# Tuning a nanobody against GroES

GroES is the co-chaperonin that caps the GroEL protein-folding chamber, and our target was the version from Acaryochloris.

Target sequence: MSTLTLNVSTVSPLGDRVFLKVNRAEEKTAGGILMPDTAQEKSQVGKVVSVGPGLRSGNGSYAPIDVQVGDQVLYAKYSGTDIKLGNEDYVLTKAQDILAIVT

Starting nanobody: QVQLVESGGGLVQPGGSLRLSCAASGFTISTYHMGWFRQDPGKEREFVAALGRLRGSTAYADSVKGRFTISRDNAKNTLYLQMNNPKPEDTAVYYCARILVTGNPDEPYKPDYWGQGTQVTVSS

Here is the predicted structure of the unmutated complex.
Amino acid sequence: MSTLTLNVSTVSPLGDRVFLKVNRAEEKTAGGILMPDTAQEKSQVGKVVSVGPGLRSGNGSYAPIDVQVGDQVLYAKYSGTDIKLGNEDYVLTKAQDILAIVT
Amino acid sequence: QVQLVESGGGLVQPGGSLRLSCAASGFTISTYHMGWFRQDPGKEREFVAALGRLRGSTAYADSVKGRFTISRDNAKNTLYLQMNNPKPEDTAVYYCARILVTGNPDEPYKPDYWGQGTQVTVSS
């Protein structure tokens, strides 16, 4: 009997959805000093892990996803669905809620 | 003050090529999705091509895929449509548009500003 394991590699977004790994808001310094915010507050920056196929209308129009795997993106706060996989935070959001590529 | 001004239309022979230009003012072209539409007299405007604002992803109507190429020059704030191997059925008024991606599969691209259009005629 096999066991299904849910992980980031097995999530395939539908339609215009984009799967993001959320960056933590806090970053340790080289000296190990943590920023004072110890709450697990999510940033509005994430890394694109996978992209949906885009939207195809009934009249043949097609709207592909305008980001690609590996992009760091700024996305709209309070958009999408939060998903925890293990100890890491992800969000499944719509392409229209992606605001910018962060370089 | 948003303006879109198309140019480069005219008469072209089948199998030739033509490049349309769309000069934008009042906004920065690279911050919006942009597109080309076309219209025969008495018909609704139909989608031709779109260019994404983030990665520059392209979309084409099936009737022009492989023949037309959308691009932009951010330094000139100008959108282009390269029309290779045009056919008589490509004869239409071509419009540049600034567009919104809607998330609606019935209307994935919604124009909010249009140019005045440029005529393309493909001779038989």

The site spans target residues L55 to D71, including a loop around D66, and A95 to I101. The nanobody met it through CDR2 and CDR3. Numbering runs sequentially along each chain, without an antibody scheme.

All structures and outcomes here were computed, not measured. Each mutant changed the nanobody and was compared with the baseline, the best design up to that point.

## 1. S57→V + Y109→W

Binder S57 hydrogen-bonded to target D66, and binder Y109 to the backbone of target Y62. With these mutations, predicted affinity held steady.

Valine gave up the hydroxyl bond but packed against target P64, while tryptophan kept the backbone bond and added packing on Y62. Binder G103 lost its bond to target Q96, so gains and losses may have cancelled.

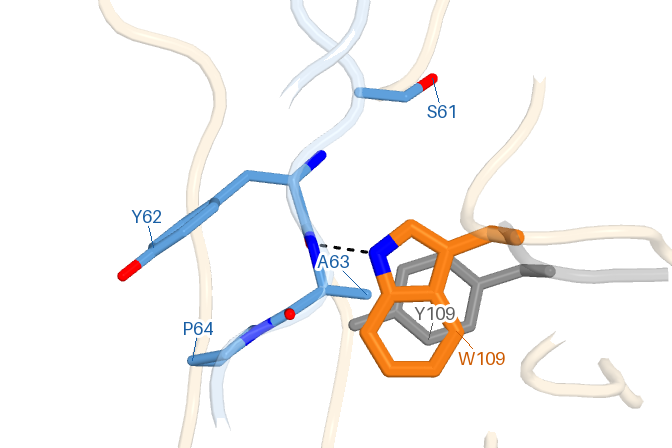
Y109→W beside target Y62 and A63, with the old side chain gray, the new one orange and the target blue. Dashes in these pictures mark polar contacts in a single prediction; some don't hold up in repeat predictions, and the text doesn't count them.

## 2. R53→M + R55→N + G103→R

Binder R53 bonded to the backbone of target I98 and L99, R55 formed a salt bridge with target D71, and G103 bonded to target Q96. The mutations rendered predicted binding far weaker.

No reliable pose emerged. Neither methionine nor asparagine reproduces arginine's long, charged side chain, a plausible cause.

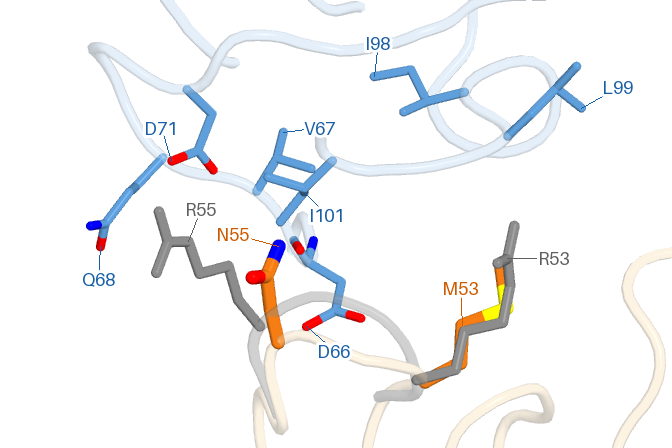
R55→N and R53→M, overlaid on the baseline pose near target D66, D71 and L99.

## 3. S57→V + L100→R + P105→K

Binder S57 bonded to target D66, L100 had no lasting contact, and P105 grazed target L55 to S57. Predicted affinity went up sharply, making this the baseline.

Valine again packed on target P64 and kept the backbone bond to D66. The new arginine and lysine gained no contacts, so contacts alone do not explain so large a gain.

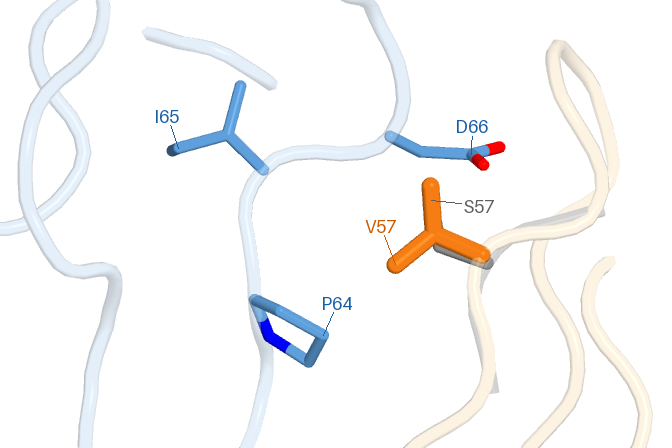
S57→V beside target P64, I65 and D66.

## 4. G56→Y + T102→H + G103→I

Binder G56 and G103 used their backbones to bond to target D66 and Q96, respectively, and T102 brushed Q96. Set against the baseline, modelled binding was far inferior.

The complex could not be placed confidently. Glycine permits tight turns and close approaches, which bulky replacements may have prevented.

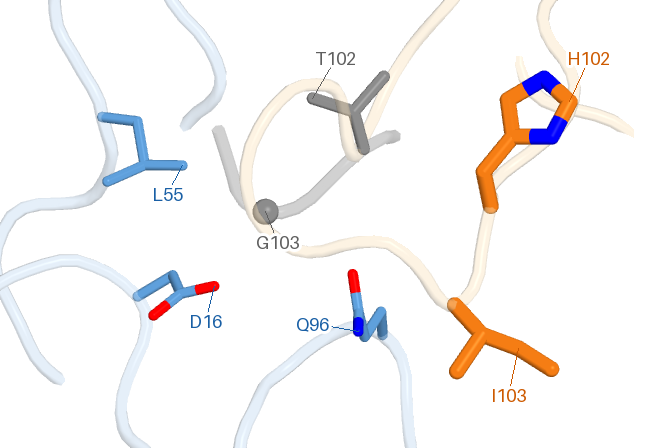
G103→I and T102→H, overlaid on the baseline pose near target D16, L55 and Q96.

## 5. V57→S + P108→R

Binder V57 lay against target P64 and D66, and binder P108 against target L55, S57 and S61. These mutations sent predicted binding far down.

The pose shifted. Serine regained its bond to D66, and arginine formed a salt bridge with target D16, but near the like charges of target R17 and K94. Binder L54 lost target V67 and A100. The salt bridge apparently could not repay the lost packing.

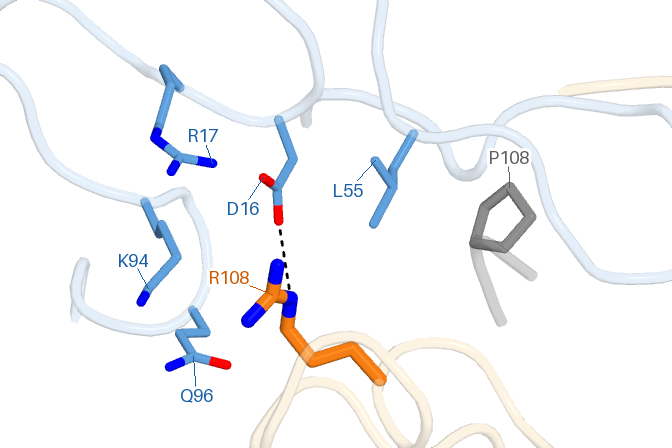
P108→R near target D16, R17 and K94, with the old binder overlaid on the new pose.

## 6. G52→P + Y109→R

Binder G52 scarcely met target D66, while Y109 rested on target Y62 and A63. The pair was expected to weaken the complex greatly.

No dependable pose remained. Proline may have distorted CDR2, or arginine may have been a poor substitute for the aromatic ring.

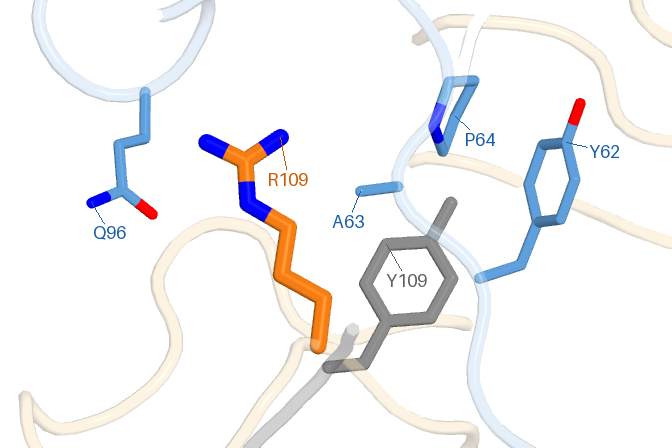
Y109→R beside target Y62, A63 and P64.

## 7. L54→N + T102→Q

Binder L54 nestled against target V67, A100 and I101, while T102 skimmed target Q96. With both replaced, predicted affinity fell steeply.

The binding mode became uncertain. Asparagine is close to leucine in size but polar, so it probably suited this hydrophobic patch badly.

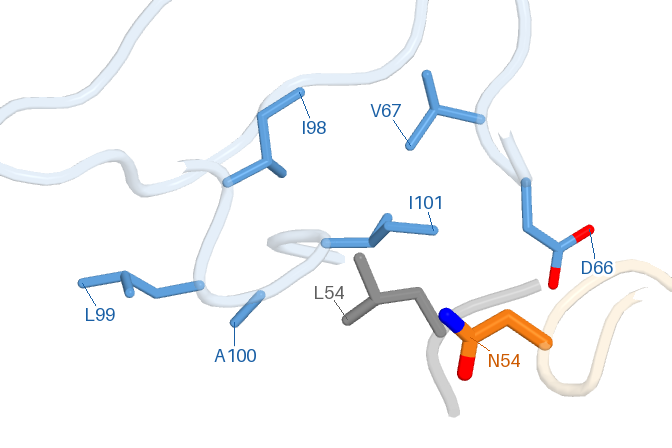
L54→N among target V67, A100 and I101.

## 8. R53→F + R55→K + T102→W

Binder R53 bonded to the target backbone at I98 and L99, R55 paired with target D71, and T102 lay at the edge of target Q96. The changes made the nanobody a far weaker predicted binder.

No convincing complex formed. Lysine preserves charge, but phenylalanine has no side-chain hydrogen-bond donor, so this mutant cannot tell us whether lysine alone would serve.

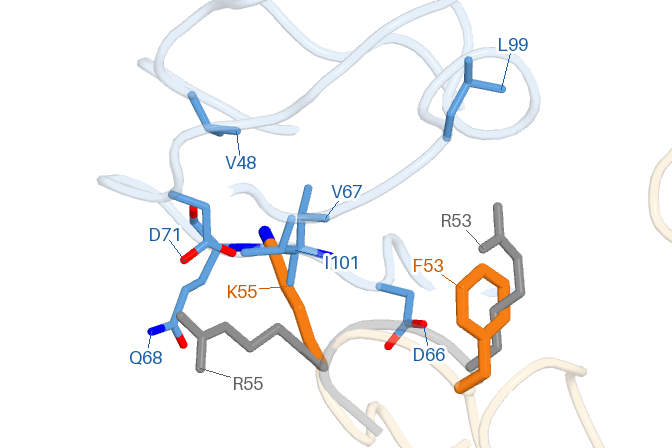
R55→K and R53→F, overlaid on the baseline pose near target D66, D71 and L99.

## 9. H33→S + Y109→W

Binder H33, in CDR1, only grazed target D66, and Y109 sat on target Y62 and A63. Predicted affinity was up, and this mutant became the baseline.

Serine made no lasting contact, and tryptophan kept tyrosine's partners. Binder L54, V101 and P108 gained packing on target I98, Q96 and A63, respectively, while R55 lost target V67. The loops may have seated better, but neither mutation can take sole credit: tryptophan also appeared in the neutral first mutant.

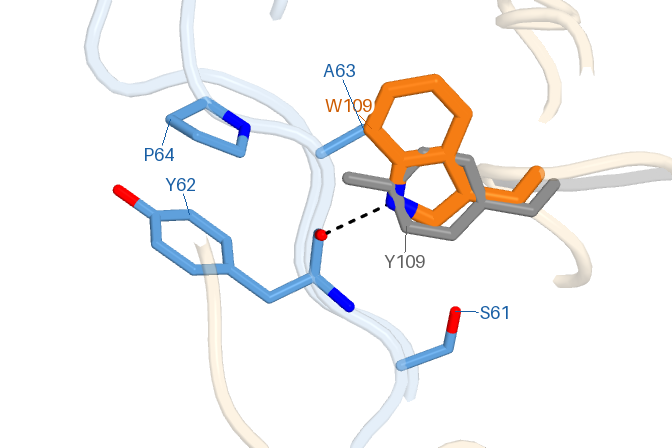
Y109→W beside target S61, Y62 and A63.

## 10. R55→W + T102→Y + G103→H

Binder R55 reached target D71, while T102 and G103 sat by target Q96. Compared with the baseline, computed binding was much poorer.

The pose was unresolved. Tryptophan cannot form the salt bridge, and the added rings may have crowded Q96.

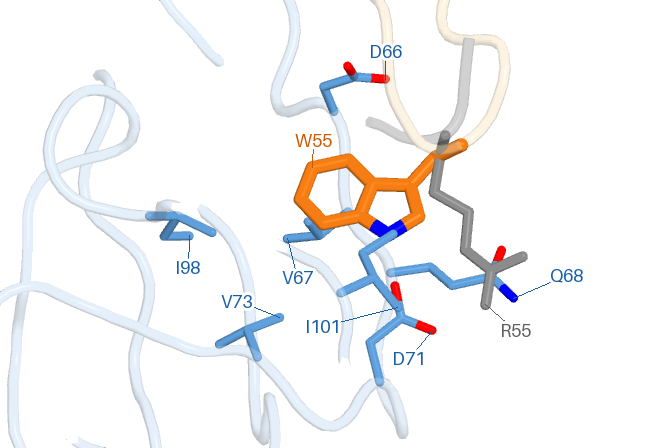
R55→W, overlaid on the baseline pose near target D66, Q68 and D71.

## 11. R55→Y + P108→I

Besides pairing with D71, binder R55 packed along target Q68 and I101. Binder P108 touched target L55, S57, S61 and A63. Predicted binding dropped far below the baseline.

No trustworthy pose appeared. Losing arginine's charge or proline's rigidity could each account for that.

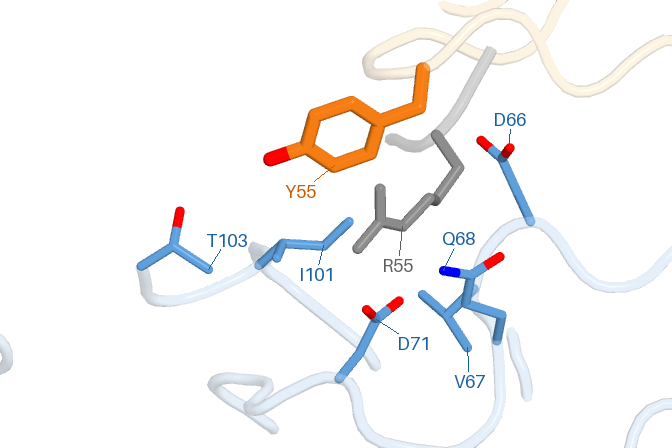
R55→Y, overlaid on the baseline pose near target Q68, D71 and I101.

## 12. L54→I + D106→G + P108→Y

Binder L54 covered target V67, I98, A100 and I101. D106 brushed target S57, where P108 also packed. These mutations were expected to weaken the complex severely.

Placement was unreliable. Isoleucine stays hydrophobic but branches nearer the backbone. Its shape may have mattered, though the CDR3 changes could equally be responsible.

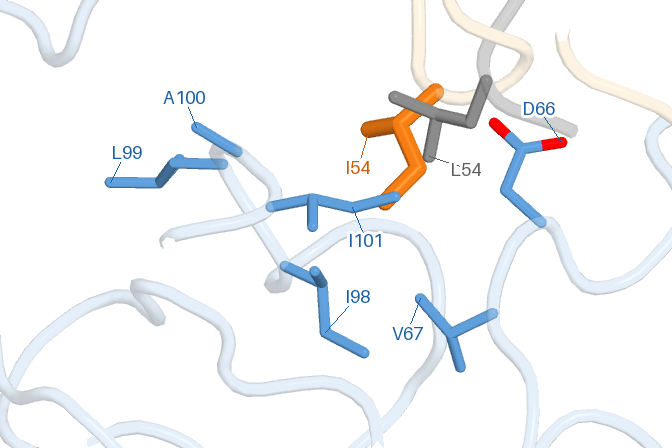
L54→I among target V67, I98, A100 and I101.

## 13. L54→R + D106→E

Binder L54 occupied the hydrophobic patch around target I98, and D106 made only glancing contact with target S57. Once they were changed, predicted affinity fell heavily.

No clear pose survived. Aspartate to glutamate is conservative, so putting a charge on the patch seems the likelier problem.

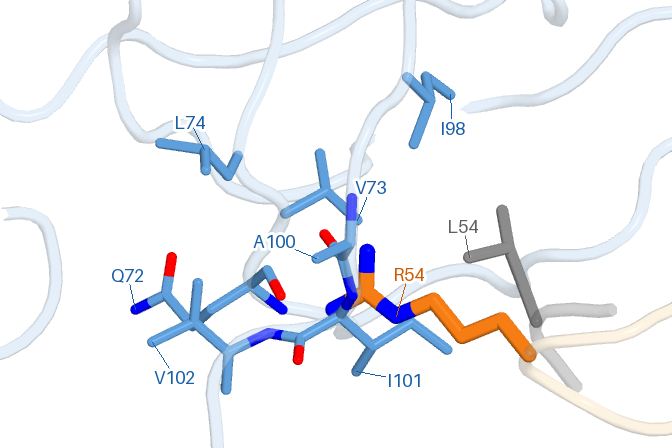
L54→R, overlaid on the baseline pose near target I98, A100 and I101.

## 14. V57→S + D106→E + P108→R

Binder V57 packed on target P64, while D106 grazed target S57 and P108 rested against it. The mutations left modelled binding far weaker.

Unlike mutant 5, which shared the serine and arginine, this one gave no confident pose. Disrupted packing may underlie both results.

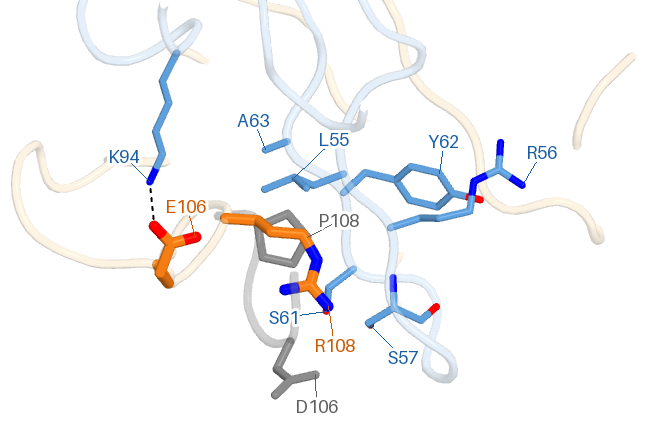
P108→R and D106→E near target L55, R56, S57 and S61.

## 15. G52→L + G56→Y + P108→G

Binder G52 and G56 sat beside target D66, with G56 bonding to it, and P108 lay on target L55 and S61. Predicted affinity was sharply down.

The complex was poorly defined. Added bulk could have deformed CDR2, while glycine would likely loosen CDR3 and remove its packing there.

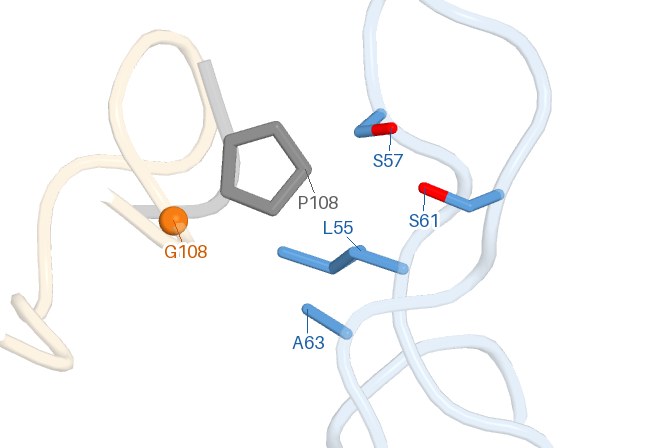
P108→G beside target L55, S57, S61 and A63.

## 16. R53→L + D106→S

Binder R53 bonded to the backbone of target I98 and L99, and D106 hardly touched target S57. Against the baseline, predicted binding was far inferior.

No credible pose was found. Like methionine and phenylalanine before it, leucine cannot donate side-chain hydrogen bonds, which makes it the main suspect.

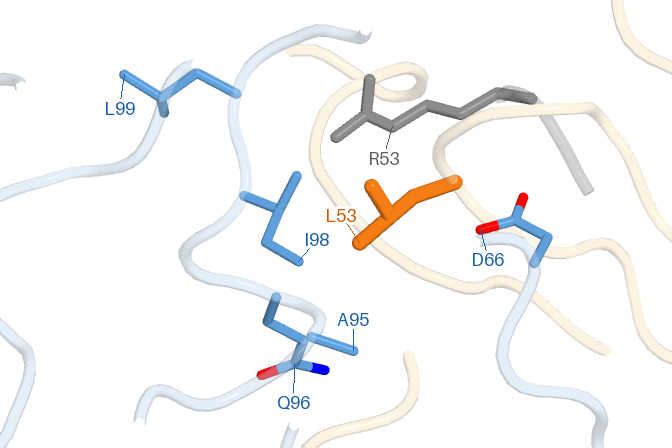
R53→L near target D66, I98 and L99.

## 17. R55→F + W109→Y

Binder R55 held the salt bridge to target D71, and W109 rested on target Y62 and A63. Computed binding went far down.

The pose was again uncertain. Tyrosine had supported a complex in earlier baselines, so the loss of R55 was probably the main cause.

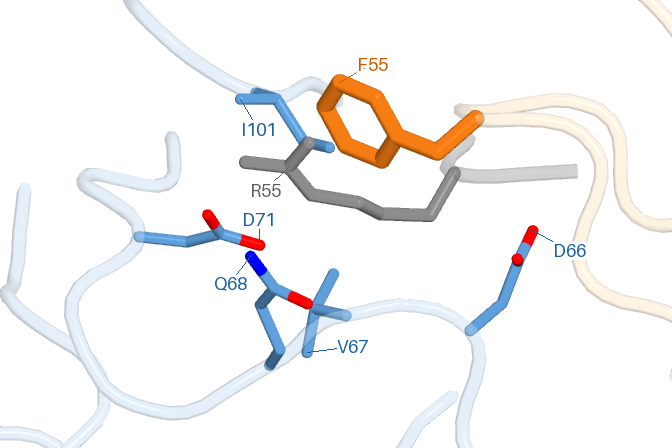
R55→F, overlaid on the baseline pose near target D66, D71 and I101.

## 18. R55→S + G103→S + K105→E

Binder R55 paired with target D71, G103 bonded to target Q96, and K105 skimmed target L55 to S57. The set was expected to weaken the complex greatly.

No firm pose emerged. Serine likely could not reach D71, though the other mutations, including a charge reversal, may have contributed.

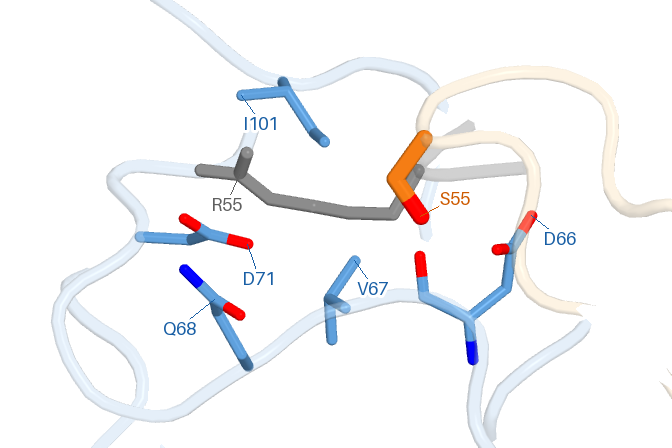
R55→S, overlaid on the baseline pose near target D66, Q68 and D71.

## 19. A59→S + V101→D

Binder A59 packed on target Y62 and P64, and V101 on target Q96. With these mutations, predicted affinity stayed about level, and the baseline stood.

Serine and aspartate kept that packing and bonded to the backbones of Y62 and Q96, respectively. Binder R53 traded its bond to target L99 for one to A95. The new bonds may only have repaid the cost of stripping water from polar groups.

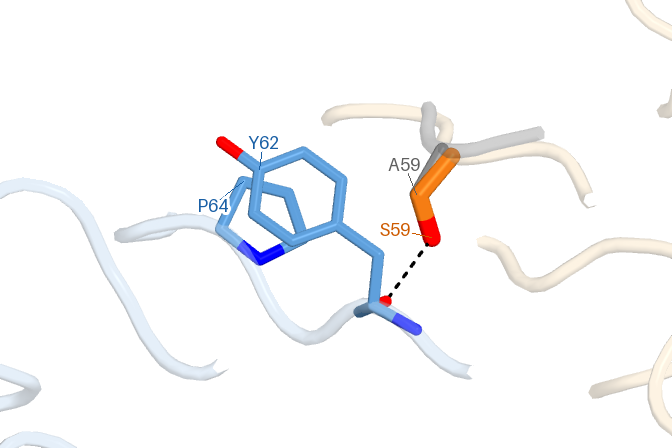
A59→S beside target Y62 and P64.

## What this target wants

The best design was mutant 9, carrying H33→S + S57→V + L100→R + P105→K + Y109→W. It had a confidently modelled interface and far better predicted binding than the start.

Final sequence: QVQLVESGGGLVQPGGSLRLSCAASGFTISTYSMGWFRQDPGKEREFVAALGRLRGVTAYADSVKGRFTISRDNAKNTLYLQMNNPKPEDTAVYYCARIRVTGNKDEPWKPDYWGQGTQVTVSS

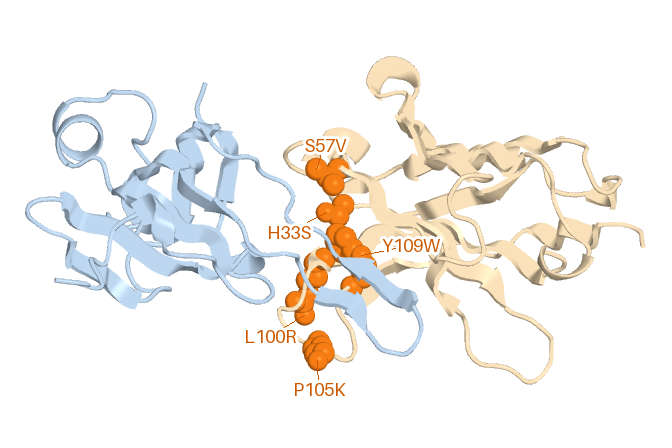
The final complex, with the target pale blue, the binder pale orange and the mutated side chains as orange spheres.

Because mutations always came in groups, individual preferences are inferences. The predictions favor a CDR2 whose backbone, from binder positions 53 to 57, hydrogen-bonds to target D66. That loop seems to need arginine at 53 for the target backbone at I98 and L99, leucine at 54 for the hydrophobic patch, and arginine at 55 for target D71. Glycines at 52 and 56 and valine at 57 complete it.

In CDR3, the predictions favor glycine at 103 beside target Q96, proline at 108 against target L55 and S61, and an aromatic ring at 109 on target Y62 and A63. Binder positions 59 and 101 tolerated small polar residues together.

They argue against replacing the CDR2 arginines, putting polar or charged groups at 54, bulking up the glycines, or trading proline's packing at 108 for a salt bridge.